# Side-chain replacements in a nanobody modelled against Streptomyces WhiB

The site on the Streptomyces transcriptional regulator WhiB posed a problem of mixed chemistry. Its helices and loops carried many acidic side chains close beside small nonpolar ones, so a binder had to cover hydrophobic surface while accommodating carboxylates that are costly to strip of water. The binder was a 119-residue nanobody (VHH). All structures and binding outcomes described here came from computational prediction, and none was measured.

Target sequence, possibly a single domain: MENWRMHAACREEDPDLFFPIGSTGPALVQTEEAKAVCRTCPVQAACLEWALENGQDSGVWGGLSENERRALKRRNRRRAEARGGGAA

Starting nanobody: QVQLVESGGGLVQAGGTLKLSCAASGSTSSIFRMAWYRQAPGKQRELVASIRYDGRTYYADSVKGRFTISKDNAENTLYLRMNSLKPEDTAVYYCKASVYTTGRVYFYWGQGTQVTVSS

Computed backbone of the complex, before any changes:
């Protein structure tokens, strides 16, 4: 049961808002609009965690774009690989 | 920085028609989307319809074919024409503007206008 989804701000929005297409100026603005909705969401952190754990590669989830989530996954992997070396 | 004022709400019998208006003032040139939301007592606020600066529209399934969103760019006024009204359309209707500036989106909201549809 995904109780956090019942409280998500995006449930009552245009579903296409969170899946911008392309890298043009309008798509960048749409991405920022989706992020702005996510910043009002009481379950933003749970949404992001779910997306990272379940491999959601496209769209805005938990306030991050697909590129931002990809970068976060790479950073987390590097931290895990460096754990024996004394990460700060 | 953007001010929104709704008008046109009221009491109407089922099957009736209303036209809501939302006048925008202030820094309106940065508005790239305007929308109508509604909130019935005890329910979460929901999107009804939206219109982008390029004229593309979206409608919630519950209102498709009955409601029409439009914008008069010269007057900076957003409209919602509501036909075939049903008691379930009873709600406070809010106007929202999405503004893009300095790489970030900001939302501005009106104070709302009450629509009551009696059976």

Residues were numbered sequentially along each chain, without an antibody numbering scheme. In the starting model, the nanobody's framework and CDR2 lay against the target's Glu12 to Pro15, while CDR1 and CDR3 covered the helical stretch from Val29 to Arg39. Each candidate was made from, and compared with, the best design up to that point, called the parent.

## 1. F107I

Carrying F107I, the nanobody was predicted to bind more weakly than the parent. Its Phe107, in CDR3, had rested against the target's Glu33, Ala36 and Val37, whereas the isoleucine candidate could not be placed reliably. Isoleucine is also nonpolar, but branches next to the backbone, and that shape may have fitted poorly. The parent was retained.

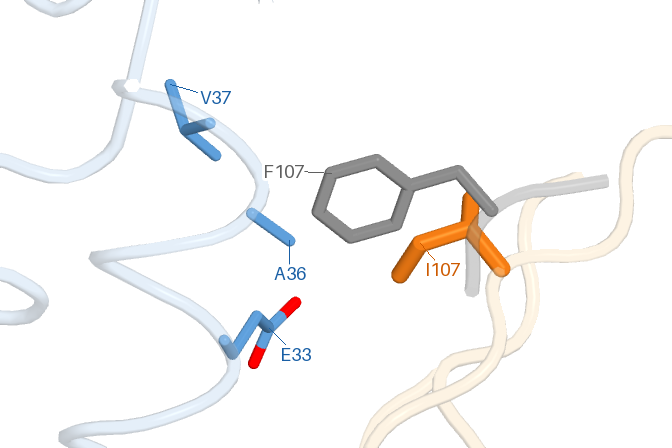
F107I beside the target's Glu33, Ala36 and Val37, with the old side chain gray, the new one orange and target residues blue. Here and below, any dashes link polar atoms that lie close in one sampled model; only those that persist from model to model count as bonds in the text.

## 2. F107L

For F107L, the prediction was stronger binding. Leucine kept the packing against the target's Ala36 and Val37 but no longer touched Glu33, plausibly a better match to this small nonpolar patch.

The framework contacts also shifted. The nanobody's Gln44 gained a hydrogen bond to the target's Arg11, while Arg45 formed a salt bridge with the target's Glu12 and Tyr37 packed against it. The nanobody's Glu46 lost its like-charge approach to Glu12, and Tyr58 left the target's Pro15. These distant changes may have contributed. The candidate became the parent.

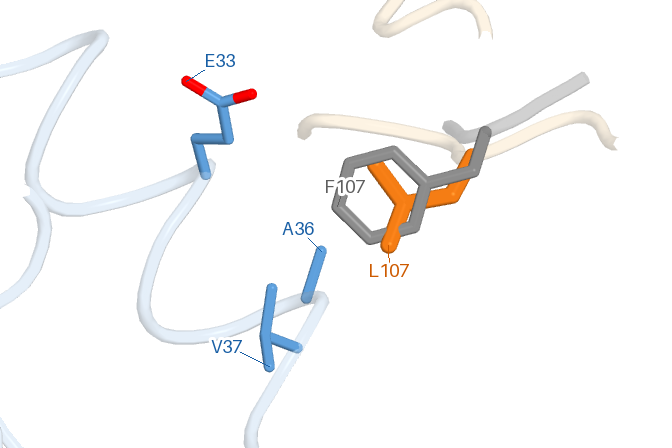
F107L with the target's Glu33, Ala36 and Val37.

## 3. R33L/L107K

The R33L/L107K replacements were expected to leave the nanobody less able to bind. In the parent, Arg33 of CDR1 packed against the target's Glu33 and formed a salt bridge with it, and Leu107 covered Ala36 and Val37. The candidate removed that charge pair and introduced a charge at a nonpolar contact. It had no dependable pose, and this comparison could not separate the two effects. Neither replacement was kept.

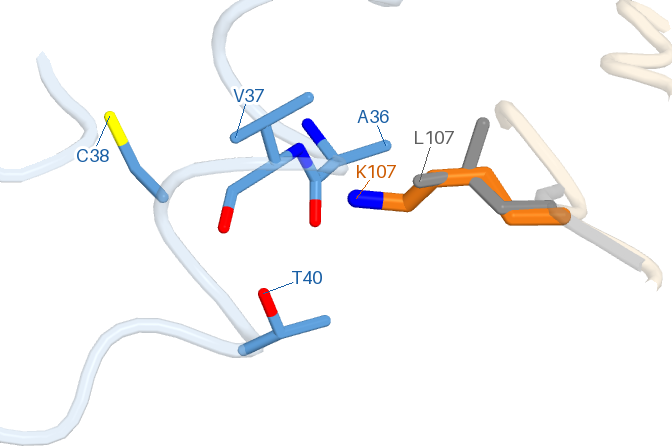
L107K laid onto the parent's pose, with the target's Ala36, Val37, Cys38 and Thr40.

## 4. R33L

The computed outcome for R33L alone, relative to the parent, was a large loss, and the binding pose was uncertain. Leucine could offer neither charge nor hydrogen bonds to the target's Glu33, so losing the arginine's salt bridge was a likely cause. This replacement could have sufficed to explain the preceding result, leaving the effect of Lys107 unresolved. Arg33 was retained.

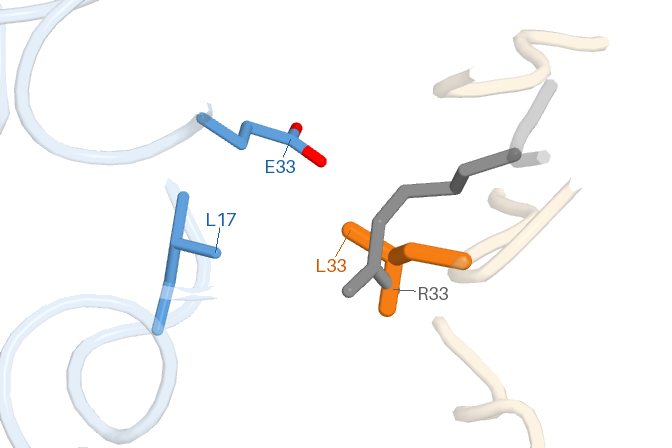
R33L near the target's Leu17 and Glu33.

## 5. Y58R

With Y58R, the nanobody was modelled as a stronger binder than the parent. Tyr58, in CDR2, had only packed against the target's Asp14, whereas arginine formed salt bridges with both Asp14 and Asp16. Its long side chain and broad, positively charged guanidinium group appeared well suited to neighbouring carboxylates. The candidate became the parent, carrying Y58R/F107L.

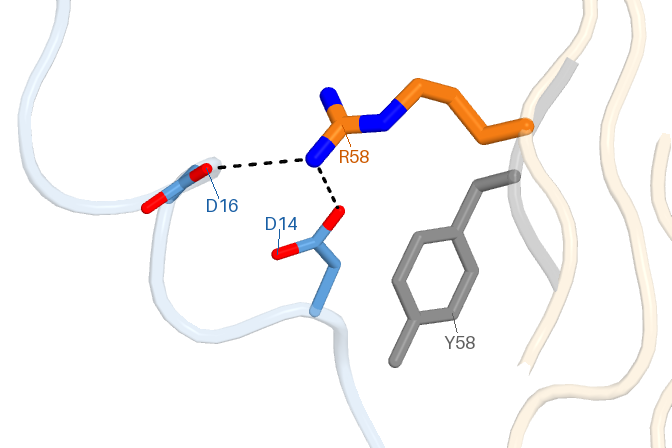
Y58R with the target's Asp14 and Asp16.

## 6. S98F

For S98F, the model indicated weaker binding. Ser98, in CDR3, had made a hydrogen bond to the target's Glu33, and phenylalanine merely packed against that residue. In this parent, the ring probably covered the carboxylate without compensating for its lost polar partner. The replacement was not adopted.

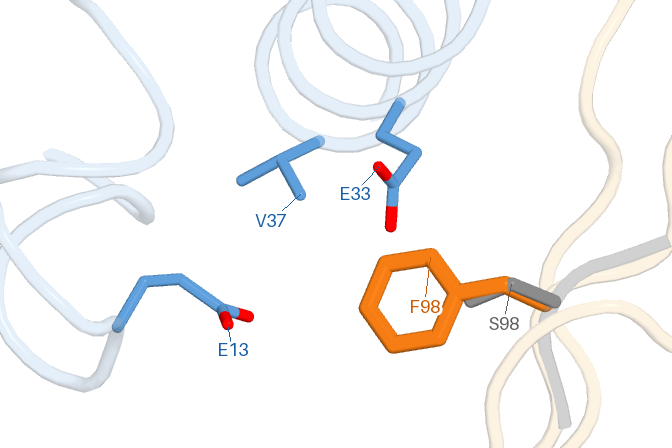
S98F among the target's Glu13, Glu33 and Val37.

## 7. R33N

R33N was predicted to leave the nanobody far less able to bind. The parent's packing and salt bridge between Arg33 and the target's Glu33 gave way to an unresolved pose. Asparagine can donate hydrogen bonds, but it is short and neutral. Together with R33L, this suggested that the position needed arginine's charge, its reach or both. The parent was unchanged.

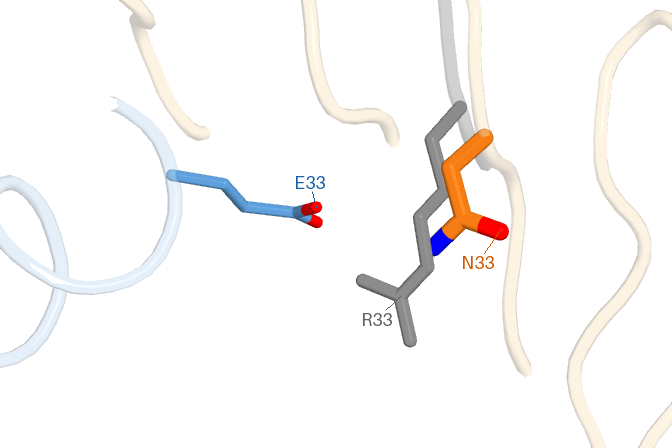
R33N with the target's Glu33.

## 8. V105D

The predicted outcome for V105D was a large loss against the parent. Val105, in CDR3, had packed against the target's Glu32, Glu33 and Ala36, while its backbone made a hydrogen bond to Arg39. No reliable pose emerged with aspartate, which probably sacrificed nonpolar packing and brought a repulsive charge close to the glutamates. Valine was kept.

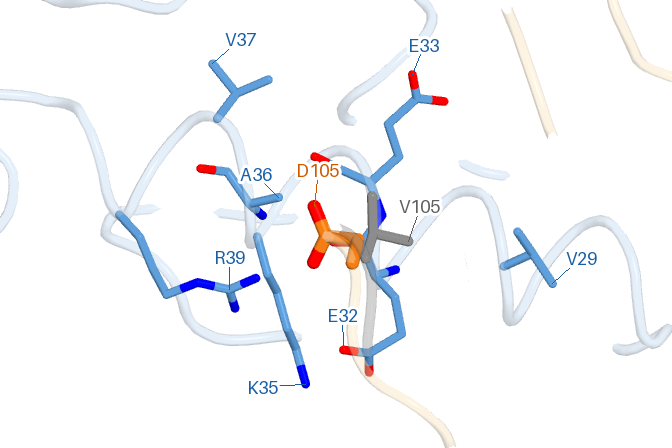
V105D laid onto the parent's pose, with target residues including Glu32, Glu33, Ala36 and Arg39.

## 9. L107I

Carrying L107I, the nanobody was expected to bind more weakly than the parent. Isoleucine touched the target's Ala36 and Val37 just as leucine had, so the contacts did not explain the difference. Isoleucine had also fared worse than phenylalanine here, which pointed tentatively to the position of its branch. Leu107 remained.

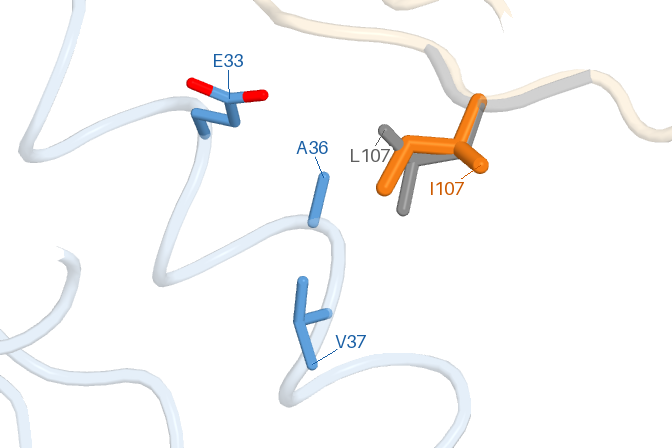
L107I beside the target's Glu33, Ala36 and Val37.

## 10. F32L/S98G

For F32L/S98G, the prediction was much weaker binding. The nanobody's Phe32, in CDR1, had packed against the target's Val29 and Glu33, but leucine reached only Val29. Glycine at position 98 lost the serine's hydrogen bond to Glu33 and made no consistent contact. Both replacements thus withdrew from the same glutamate, and glycine may also have loosened CDR3, but their shares of the loss were unknown. The candidate was discarded.

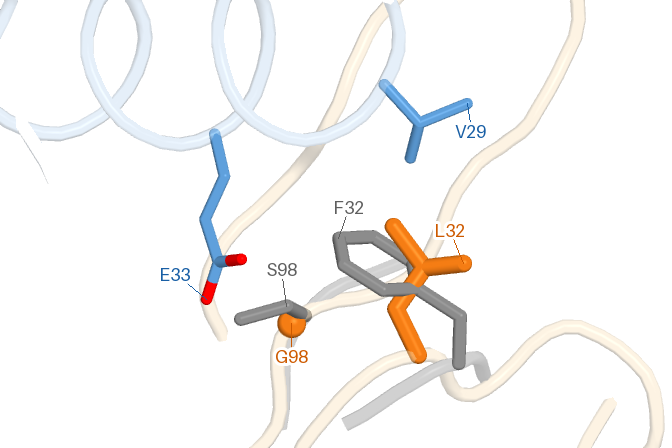
F32L/S98G with the target's Val29 and Glu33.

## 11. R58Y/S98P

The R58Y/S98P pair was modelled as leaving the nanobody far less able to bind. Tyr58 packed against the target's Asp14 and Pro15 in place of the salt bridges to Asp14 and Asp16. Pro98 touched Glu33 without the serine's hydrogen bond.

Elsewhere, the nanobody's Leu47 gained packing against the target's Glu13, and Tyr53 against Pro26. Phe32 lost contact with the target's Glu33, and Tyr37 and Arg45 lost their packing and salt bridge, respectively, with Glu12. Reversing Y58R probably accounted for some of the loss, while proline's share was not isolated. The parent was retained.

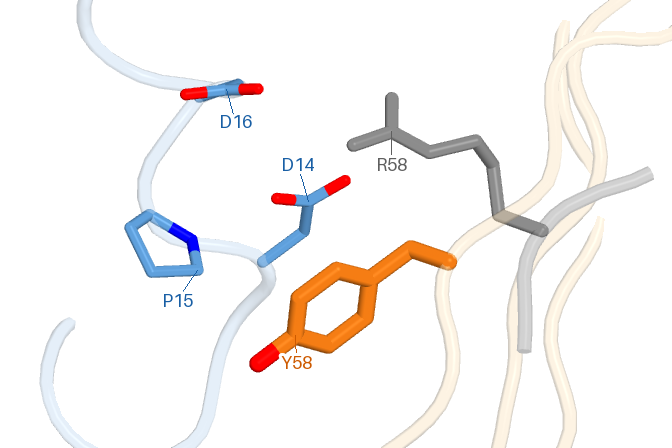
R58Y with the target's Asp14, Pro15 and Asp16.

## 12. S98E/Y100N

Relative to the parent, the computed outcome for S98E/Y100N was a large loss. Ser98 had made a hydrogen bond to the target's Glu33, and Tyr100, also in CDR3, had rested on Val29. The candidate could not be positioned with confidence. Repulsion between the new glutamate and Glu33 was plausible, as was reduced cover of Val29 by the small, polar asparagine. Neither replacement was tested alone or carried forward.

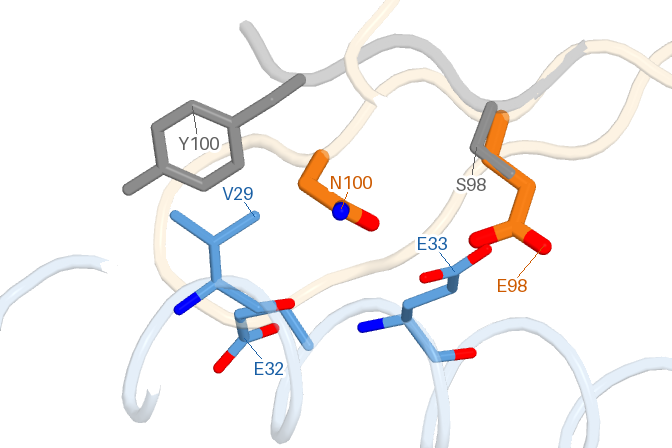
S98E/Y100N laid onto the parent's pose, with the target's Val29, Glu32 and Glu33.

## 13. V105Y

With V105Y, the nanobody was predicted to be a much weaker binder than the parent. Valine had fitted against the target's Glu32, Glu33 and Ala36, with a backbone hydrogen bond to Arg39, whereas tyrosine yielded no trustworthy pose. The ring may have been too bulky to sit so close to the helix. Considered with V105D, this suggested a preference for a compact, nonpolar side chain, and valine stayed.

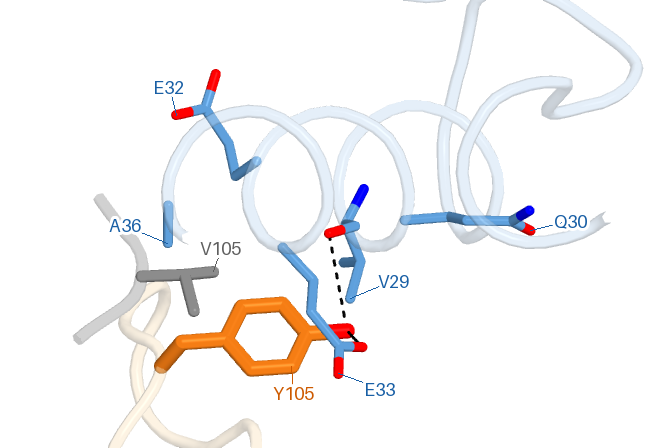
V105Y with target residues including Glu32, Glu33 and Ala36.

## 14. R58K/K96Y

For R58K/K96Y, the model indicated much weaker binding. In the parent, Arg58 paired with the target's Asp14 and Asp16, and Lys96, at the base of CDR3, formed a salt bridge with Glu13. The candidate's pose was uncertain. Tyrosine removed the charge facing Glu13, and lysine, although still positive, may have spanned the aspartates less well than arginine. Either could have been responsible, and neither was kept.

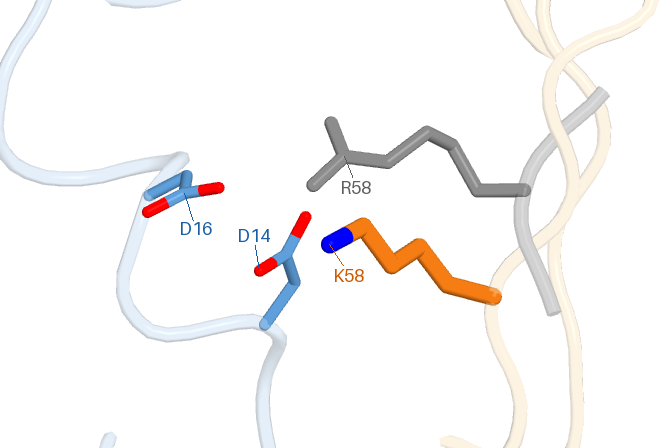
R58K with the target's Asp14 and Asp16.

## 15. Y100L

Y100L was expected to leave the nanobody about as able to bind as the parent. Tyr100 had packed against the target's Val29, which leucine only grazed. The similar outcome suggested that this aromatic contact contributed little in this parent. With no clear gain, tyrosine was retained.

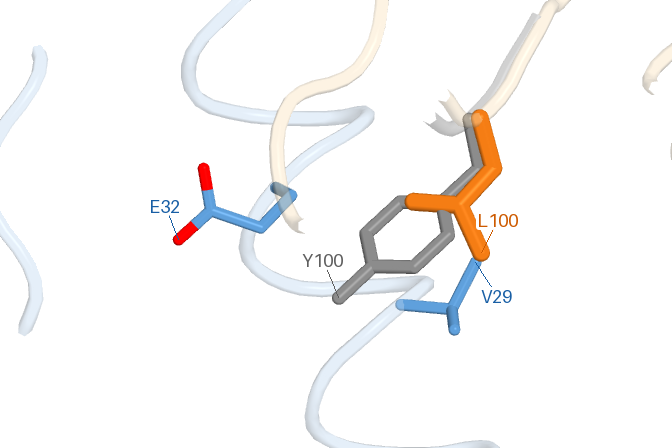
Y100L near the target's Val29 and Glu32.

## 16. R104E

The predicted outcome for R104E, compared with the parent, was a loss. The nanobody's Arg104, in CDR3, had packed against the target's Arg39 despite their like charges. Glutamate formed no salt bridge with Arg39 and made only marginal contact with Glu32. Reversing the charge may therefore have given up useful packing while adding negative charge near an acidic surface. Arg104 was kept.

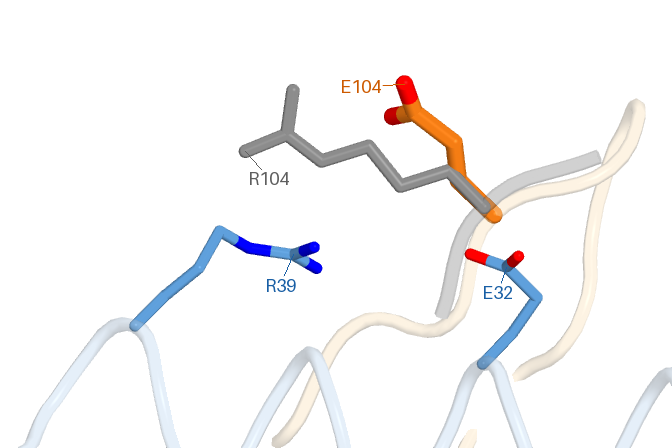
R104E with the target's Glu32 and Arg39.

## 17. F32S/S98F

Carrying F32S/S98F, the nanobody was predicted to bind more strongly than the parent. Ser32 gave up the phenylalanine's packing against the target's Val29 and Glu33, but made a hydrogen bond to Glu33. Phe98 lost the serine's hydrogen bond and packed against Leu17, Glu33 and Val37. The nanobody's Tyr100 also gained contact with the target's Glu32.

S98F alone had been unfavorable in the same parent, so its effect depended on position 32. The exchange apparently preserved a hydroxyl partner for Glu33 while letting the ring reach nonpolar surface. F32S was not tested alone. The pair was carried forward.

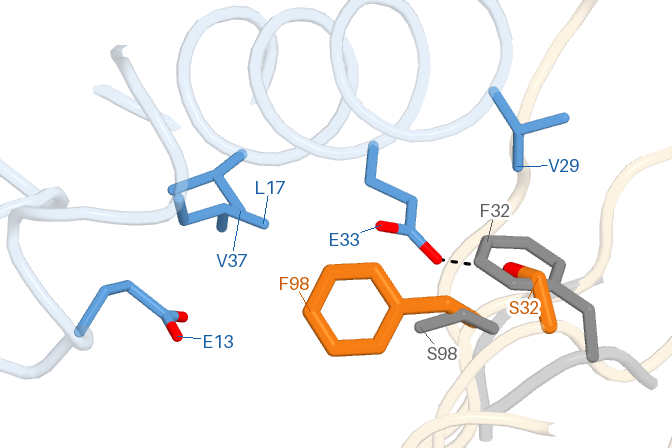
F32S/S98F with the target's Glu13, Leu17, Val29, Glu33 and Val37.

## 18. F98D/L107I

For F98D/L107I, the prediction was much weaker binding. The parent's Phe98 had covered the target's Leu17, Glu33 and Val37, and Leu107 had covered Ala36 and Val37. The candidate had no dependable pose. Aspartate probably forfeited nonpolar packing and repelled Glu33, but isoleucine had already been unfavorable in an earlier parent, so the loss could not be assigned to aspartate alone. The parent was retained.

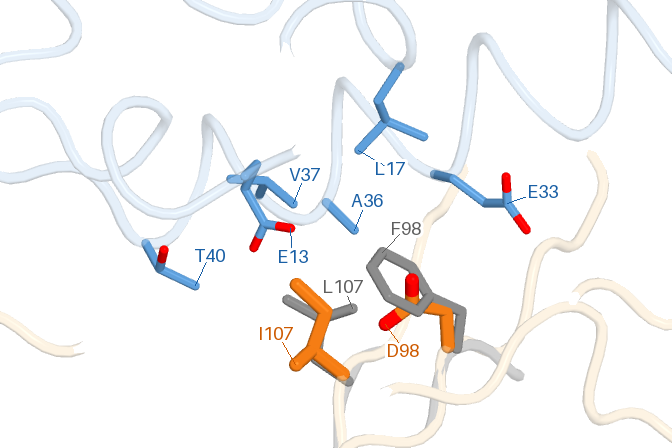
F98D/L107I laid onto the parent's pose, with target residues including Leu17, Glu33, Ala36 and Val37.

## The resulting design

The best design was candidate 17, which differed from the start by F32S/Y58R/S98F/F107L. It was predicted to bind far better than the starting nanobody, although confidence in its modelled interface was only moderate.

Final sequence: QVQLVESGGGLVQAGGTLKLSCAASGSTSSISRMAWYRQAPGKQRELVASIRYDGRTRYADSVKGRFTISKDNAENTLYLRMNSLKPEDTAVYYCKAFVYTTGRVYLYWGQGTQVTVSS

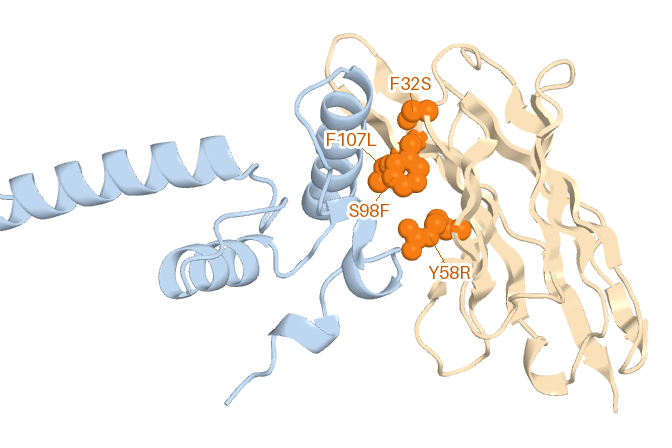
The final complex, with the target pale blue, the nanobody pale orange and the side chains that differ from the start shown as orange spheres.

## What the predictions favored at this site

The predictions favored positive side chains placed directly opposite the target's carboxylates, most clearly the nanobody's Arg33 against Glu33 and Arg58 against Asp14 and Asp16. Lys96 paired with the target's Glu13 and Arg45 with Glu12, although neither was tested alone. The framework's Tyr37, Gln44 and Leu47 added hydrogen bonds along the target's Arg11 to Glu13 and were never varied.

Against the target's nonpolar surface, shape appeared decisive. The models preferred a compact valine at nanobody position 105 and leucine at 107, over the target's Ala36 and Val37. Phenylalanine at 98 was favored when accompanied by serine at 32, which supplied a hydrogen bond to the target's Glu33. Position 100 tolerated leucine in place of tyrosine.

The predictions argued against neutral replacements for Arg33, isoleucine at 107, a bulky ring at 105 and removing the hydroxyl at 98 without supplying another nearby. Every candidate that introduced an acidic side chain into CDR3, at 98, 104 or 105, was also predicted to bind worse, even where a target arginine lay close by.